# Fitting an antibody to a DUF7673 protein

This site on a gammaproteobacterial DUF7673 family protein mixes acidic, basic and aromatic side chains, so a charge that attracts one residue may repel its neighbor. The structures and binding effects described here, however plausible, are computed rather than measured.

Target: MATQPNQQSNRKQAQALVRSLVDLAMGDTGAASAAAQVLLSCYDGSSFHLCIRDMCVLDKQHYQAALLLINLRVLDGIEPQELFDDYKLFPKIAERWKDHLHYQVRGNDHG

Starting antibody Fv: VH: EVKLHQSGAELVNPGASVKISCKAPGYPPKDDYMEWVKQRPGHGLEWIGEIELQKGSPNYNEKFKDKATFTADTSSNTAYMQLSSLTSDDSAVYYCAKNAIIYWGQGTTVTVSS VL: DIELTQSPSSMYASLGERVTITCKASQDIGKDLNWFQQKPGKSPKTLIYHSNKLFDGVPSRFSGSGSGQDYSLIISSLEFEDMGIYYCLQERTSSSTFGGGTKLELK

Modelled complex:
């Protein structure tokens, strides 16, 4: 797994795409909760559960960012907070959304 | 909503130490920090530092690194702050706070007698 | 450390008046700024987090704005229970900083 210039560029691109989801999650639009559900499910999957319907309100750009993050999490084992220096970023997102999302081990309630 | 409960008021002699507790309900989630704040009478709020509750990893404001020591008991979701070598400047209300300083404890008054 | 400068340090205002309190950061803090109200003998209460998000249960007459280095807390129509001291706080780095406070008194 040699480090190459393209991997550093791909990491910066991944940071930018995941940042776009963070900005959406901290905004006031109707898609904010969907972005938060993707981010927090990748961050702390024991507490937050993503379902496919959550992703249906994302525009194409944010949907593609969500798929990238899911691939990072599933295939590479990279959690989204690892892309950022602010170690409190994801706890802040979680605090904003904890009472509004599919929280805890209730993933079957998304039905 | 997070309710934080702090230990009671302390009246102590100069040069002594005091240990303040702050308990939150339940079990601490991932990357959960308990933060500590000082307020002297007639003064503003001053951040002392924080401790990550699962790892017990403290992070101190440089001003307080030789004054305060943080510990945590993850199973009881309780954080502790010990203040050492007390002087009159340490007489203050001390608060704990959680979740990026959104939820506040009731405060613990420490009075250093002369 | 990031310095926060609150203005004014104290003020008098009349019931129903629009009140604006400012907080200026020494560097860009990316909206990682909270506002608190403290009444005598009480713990601080959170009003606003992330520059402009109203905390649950806080009256809608409170609002926040700002980005970068310049932030404001606004009370659209002052009520008697709004008297107290207001603080800003930044959470951008691994070290948090409070503003010096703004005492709000009834004229």
């Amino acid at each position: 797994m040699a480090t190459q210039p393209n991997q550093q560029s791909n990491r910066k691109q991944a940071q930018a795409l995941v940042r776009s989801l963070v900005d959406l999650a901290m905004g006031d639009t109707g898609a904010a909760s969907a972005a938060a559900q993707v981010l927090l499910s990748c961050y702390d999957g024991s507490s937050f559960h993503l379902c496919i319907r959550d992703m249906c309100v994302l525009d194409k750009q944010h949907y593609q960012a969500a798929l990238l993050l899911i691939n990072l999490r599933v295939l590479d084992g990279i959690e989204p907070q690892e892309l950022f220096d602010d170690y409190k970023l994801f706890p802040k997102i979680a605090e904003r959304w904890k009472d509004h999302l599919h929280y805890q081990v209730r993933g079957n309630d998304h039905g | 909503e997070v309710k934080l409960h702090q230990s009671g008021a302390e009246l102590v002699n100069p040069g002594a130490s005091v240990k303040i507790s702050c308990k939150a309900p339940g079990y601490p989630p991932k990357d959960d920090y308990m933060e500590w704040v000082k307020q002297r009478p007639g003064h503003g709020l001053e951040w002392i530092g924080e401790i990550e509750l699962q790892k017990g990893s403290p992070n101190y404001n440089e001003k307080f690194k030789d004054k305060a020591t943080f510990t945590a008991d993850t199973s009881s979701n309780t954080a502790y702050m010990q203040l050492s070598s007390l002087t009159s400047d340490d007489s203050a209300v001390y608060y704990c706070a959680k979740n990026a300083i959104i939820y506040w404890g009731q405060g613990t008054t420490v009075t250093v007698s002369s | 450390d990031i310095e926060l400068t609150q203005s004014p340090s104290s003020m008098y205002a009349s019931l129903g008046e629009r009140v604006t309190i400012t907080c200026k950061a020494s560097q860009d803090i990316g909206k990682d700024l909270n506002w608190f109200q403290q009444k005598p003998g009480k713990s601080p209460k959170t009003l606003i987090y992330h520059s402009n998000k109203l905390f649950d249960g806080v009256p809608s007459r409170f609002s926040g704005s700002g980005s970068g280095q310049d932030y404001s807390l606004i009370i659209s129509s002052l009520e008697f229970e709004d008297m107290g001291i207001y603080y800003c706080l930044q959470e951008r780095t691994s070290s948090s900083t409070f503003g010096g406070g703004t005492k709000l008194e009834l004229k």

Numbering is sequential along each chain, and antibody residues are marked heavy or light. Each variant is built on and compared with the template, the best design so far.

## Heavy CDR3 and accompanying sites

Problem: What does heavy N99G/Y103S with light R92L do to binding?

Solution: It weakens predicted binding. Heavy G99 loses a hydrogen bond to target E95, while heavy S103 keeps its own but loses one to target K98. Light L92 gives up a marginal contact, and the pose shifts. No single mutation can be blamed.

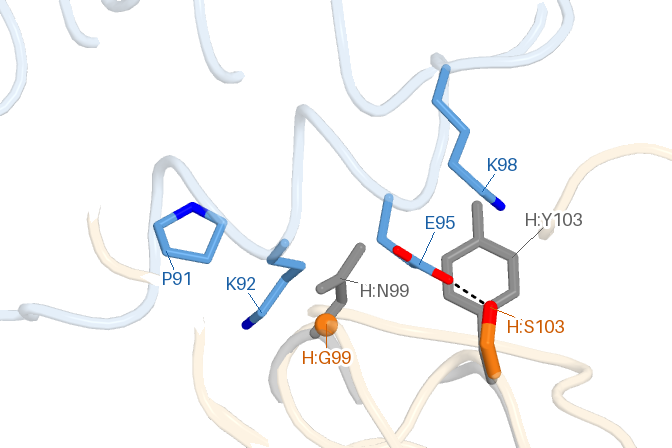
Heavy Y103S and N99G (old side chains gray, new orange) near target P91, K92, E95 and K98 (blue), with the old binder overlaid on the new pose. These views use one predicted model apiece and draw its polar contacts as dashes; the text counts only contacts that most of the models share.

Problem: Assess whether heavy Y103D with light S96G damages binding.

Solution: It does; modelled binding suffers badly, and no reliable pose emerges. Heavy Y103 hydrogen-bonds to target E95, which aspartate might instead repel, though the light mutation may also contribute.

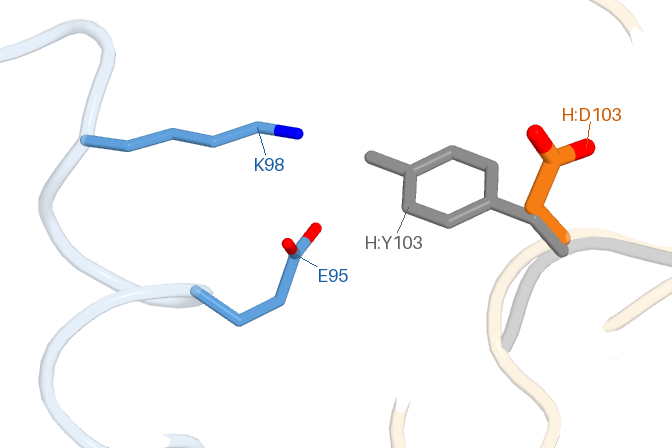
Heavy Y103D, overlaid on the earlier pose, near target E95 and K98.

Problem: Should heavy N99T be considered a downgrade?

Solution: No, it is a predicted upgrade and becomes the template. Threonine trades a hydrogen bond to target E95 for packing against target P91, while heavy E35 and E50 settle against target K88. Its methyl group plausibly suits the nonpolar proline ring.

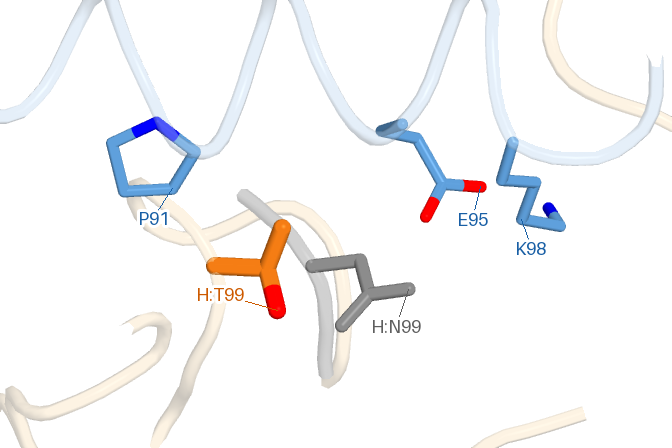
Heavy N99T beside target P91, E95 and K98.

## Heavy CDR1 and the light loops

Problem: Is a colleague right that heavy P28E with light L33M/D56Y binds more poorly?

Solution: Yes, far more poorly in the prediction, with no dependable pose. None of the replaced residues steadily touches the target, so direct contacts do not explain this.

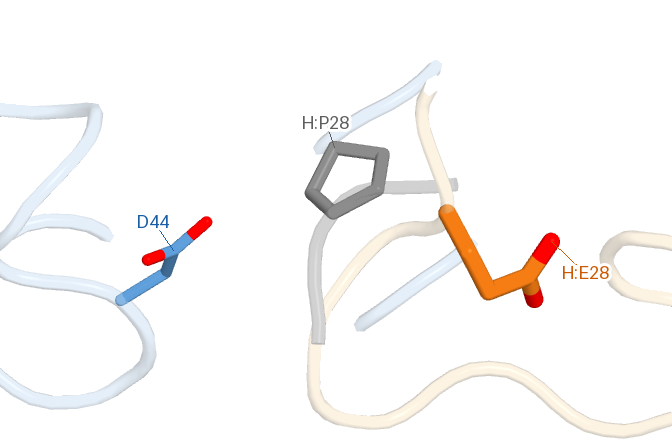
Heavy P28E, overlaid on the earlier pose, near target D44.

Problem: Does heavy Y33Q with light N34K/Y49F sacrifice binding strength?

Solution: Yes, predicted strength falls sharply, and the pose is uncertain. Glutamine removes a ring lying against target Y87 and K88, lysine adds positive charge near target K92, and phenylalanine drops the hydroxyl from a ring touching target M26, K92 and R96. Any could matter.

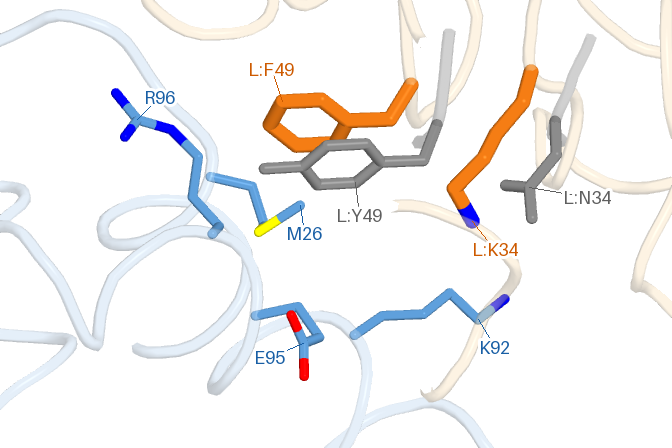
Light Y49F and N34K near target M26, K92, E95 and R96.

Problem: Does the light T93Y variant bind less well?

Solution: Yes, it is expected to. Threonine only grazes target D85, and tyrosine finds no lasting partner. Neighboring light S94 loses its packing against target Y87, suggesting that the bulk disturbs light CDR3.

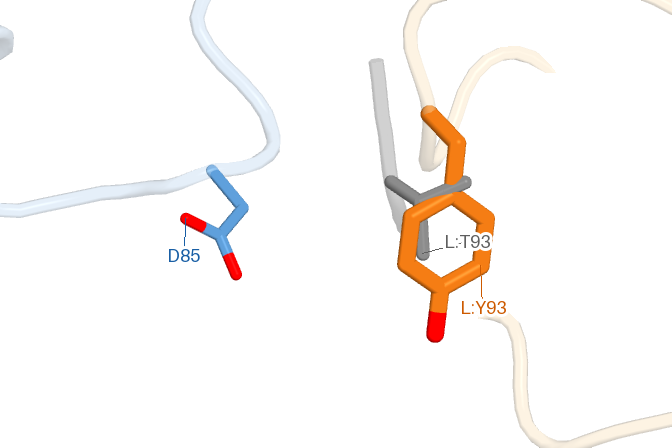
Light T93Y near target D85.

Problem: What does heavy Y33A/I102R/Y103L do to binding?

Solution: It greatly weakens computed binding. Heavy A33 still touches target Y87 but loses K88, heavy L103 lets go of target E95, and the pose shifts. Heavy R102 gains a salt bridge to target E95 but sits near the like-charged target K98. That bridge apparently cannot replace two tyrosines.

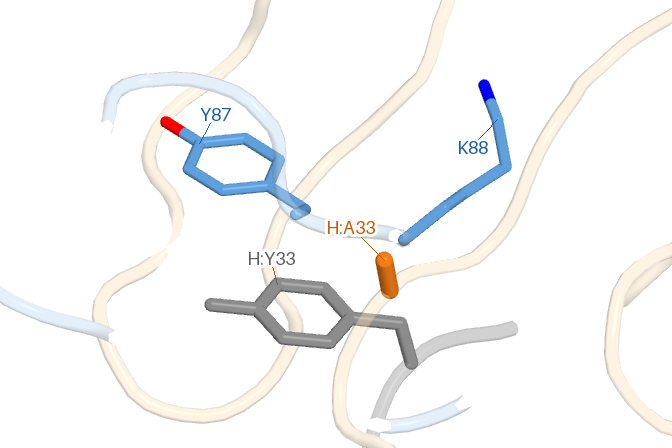
Heavy Y33A beside target Y87 and K88.

Problem: Assess whether heavy P28S/Y33N with light S96Y damages binding.

Solution: It does, severely, according to a prediction that yields no trustworthy pose. The heavy Y33 ring is again removed, and a bulky light Y96 might crowd target K88. These effects cannot be separated.

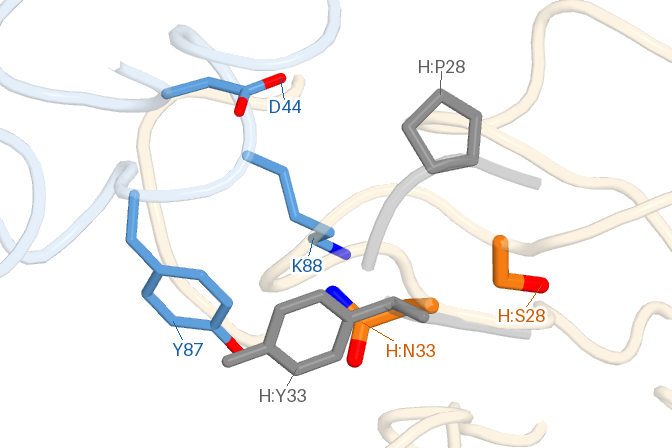
Heavy Y33N and P28S, overlaid on the earlier pose, near target D44, Y87 and K88.

Problem: Does heavy P29L count as a downgrade?

Solution: Yes, a large predicted one. Neither residue holds a target contact, yet heavy E35 and E50 lose packing against target K88. Proline may shape heavy CDR1, but the contacts leave the cause unclear.

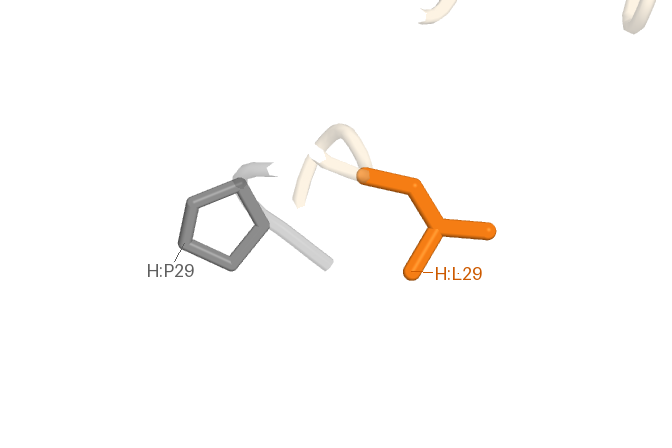
Heavy P29L, with no target residue close enough to draw.

Problem: A colleague suspects that light L33I/H50S/S94L binds more poorly. Is that so?

Solution: Yes, modelled binding is far poorer. Light S50 only skims target M26 and K92, where histidine lies snugly. Light L94 still meets target Y87 and light I33 makes no steady contact, so the missing ring is a likely but unproven cause.

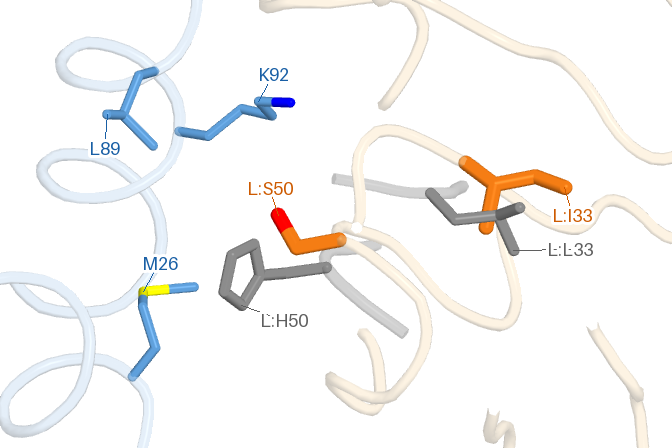
Light H50S and L33I near target M26, L89 and K92.

## The light-chain face and its neighbors

Problem: Does light K53I/F55H/E91Q sacrifice binding strength?

Solution: No, predicted strength improves, and this becomes the template. Light I53 keeps the packing against target M26 and R96 without placing a positive charge beside that arginine. This relief may offset the lost salt bridges, from light K53 to target D28 and from light E91 to target K88 and K92. Light H55 merely brushes target E95. The credit belongs to the set.

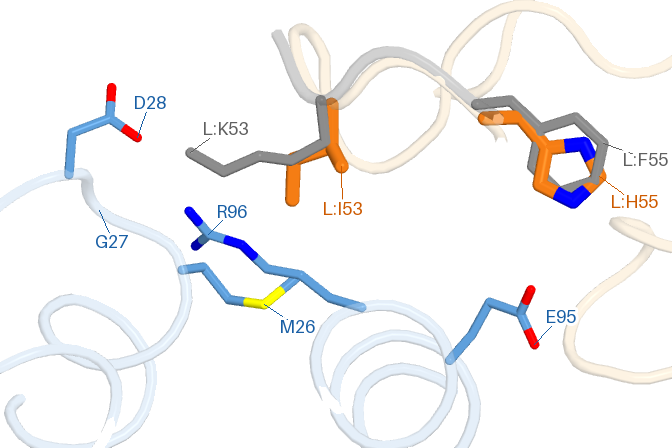
Light K53I and F55H near target M26, D28, E95 and R96.

Problem: Does heavy I102K with light R92D bind less well?

Solution: Yes, much less well, as modelled. Heavy K102 preserves packing against target E95, but light D92 forfeits the arginine's salt bridge to target D86. An acid probably suits this acidic loop poorly.

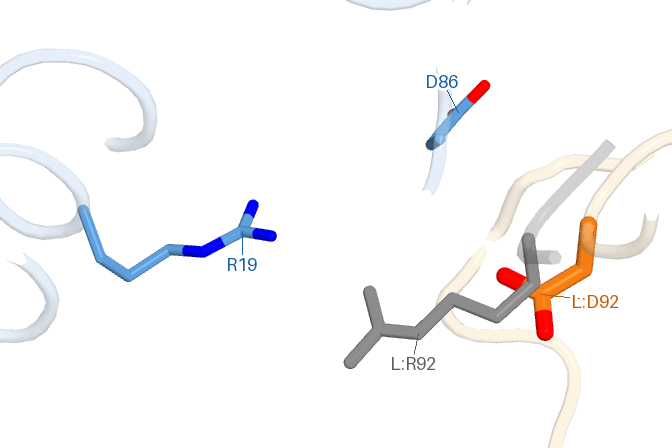
Light R92D near target R19 and D86.

Problem: What does light I53Y do to binding?

Solution: It weakens predicted binding, although tyrosine keeps the packing and adds hydrogen bonds to target R96 and the backbone of target M26. The contacts do not account for the decline.

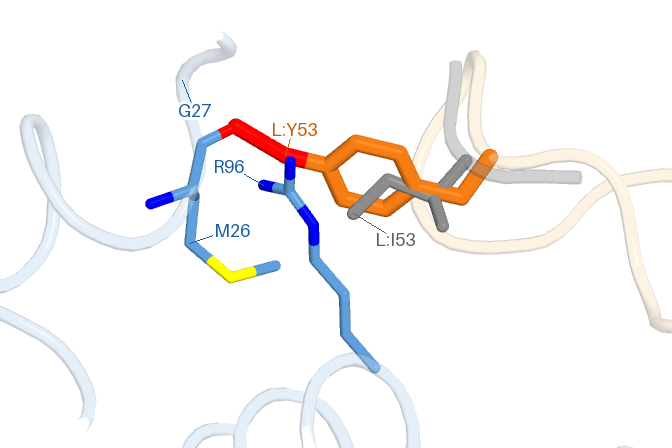
Light I53Y beside target M26, G27 and R96.

Problem: Assess whether light G30D/D32A damages binding.

Solution: It doesn't; computed binding improves, and both mutations join the template. In light CDR1, D30 forms a salt bridge to target R19, while A32 removes an acid from beside target D86. Light R92 also pairs with target D85. Better charge matching is the likely reason.

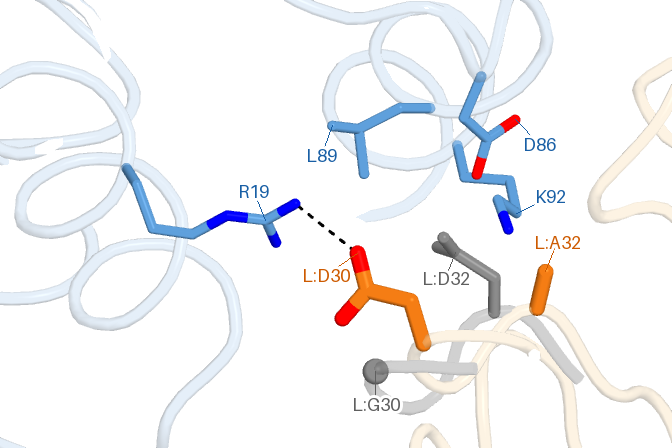
Light D32A and G30D near target R19, D86, L89 and K92.

Problem: Is heavy N59K with light Y49S a downgrade?

Solution: Yes, the prediction makes it one. Light Y49, a framework residue, rests against target K92 and R96 and hydrogen-bonds to the latter's backbone; serine does neither. Heavy position 59 only grazes target Y87 either way, so the tyrosine probably matters more.

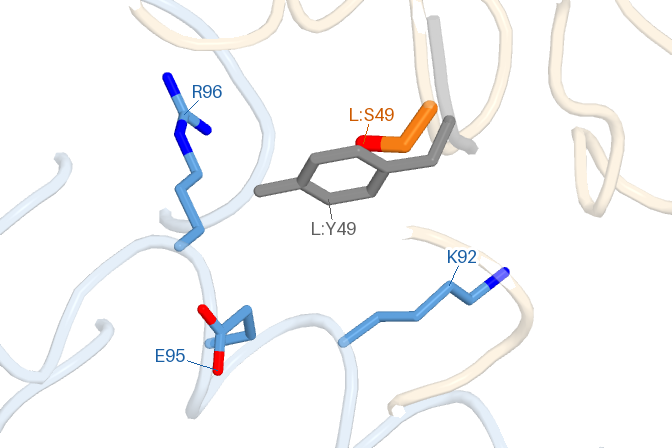
Light Y49S near target K92, E95 and R96.

Problem: Is a colleague correct to expect poorer binding from light Y49H/H50V/S94L?

Solution: Yes, predicted binding is far poorer. Light H49 loses the tyrosine's contacts, and light V50 retains packing but cannot hydrogen-bond to target K92. Closer contact between light L94 and target Y87 apparently does not compensate.

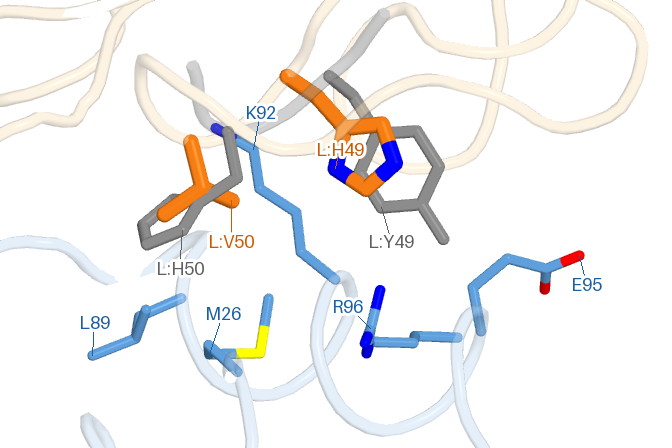
Light H50V and Y49H near target M26, K92, E95 and R96.

## The whole interface

The best design carries heavy N99T and light G30D/D32A/K53I/F55H/E91Q. It is predicted to bind far better than the start, with a confidently modelled interface.

Final design: VH: EVKLHQSGAELVNPGASVKISCKAPGYPPKDDYMEWVKQRPGHGLEWIGEIELQKGSPNYNEKFKDKATFTADTSSNTAYMQLSSLTSDDSAVYYCAKTAIIYWGQGTTVTVSS VL: DIELTQSPSSMYASLGERVTITCKASQDIDKALNWFQQKPGKSPKTLIYHSNILHDGVPSRFSGSGSGQDYSLIISSLEFEDMGIYYCLQQRTSSSTFGGGTKLELK

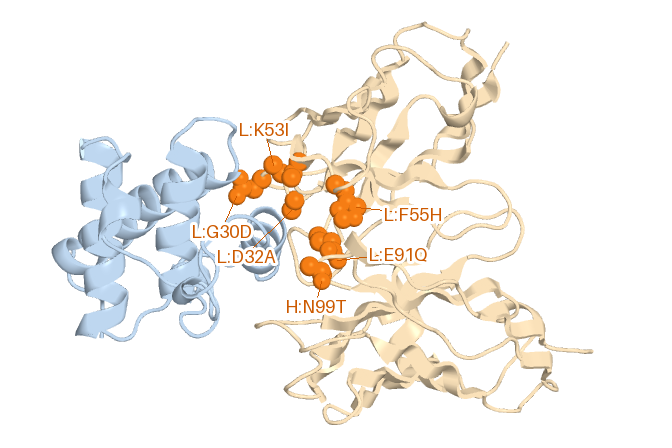
The final complex, with the target pale blue, the binder pale orange and side chains that differ from the start as orange spheres.

The predictions favor rings against the target's helices: heavy Y33 on target Y87 and K88, heavy Y103 on target E95, and light Y49 and H50 across target M26, K92 and R96. Every variant replacing one fares worse, though always alongside other mutations. Compact branched side chains are preferred nearby, with threonine at heavy 99 and isoleucine at light 53.

They also favor charges with an opposite partner: heavy E35 and E50 with target K88, heavy K30 with target E79, light D30 with target R19, and light R92 with target D85. Heavy K30 and D31 also hold target Y43, although these charged heavy positions remain untested.

The predicted results argue against acids beside target D86, a positive charge beside target R96, tyrosine at light 53 or 93, and leucine in place of heavy P29, which seems to matter without steadily touching the target.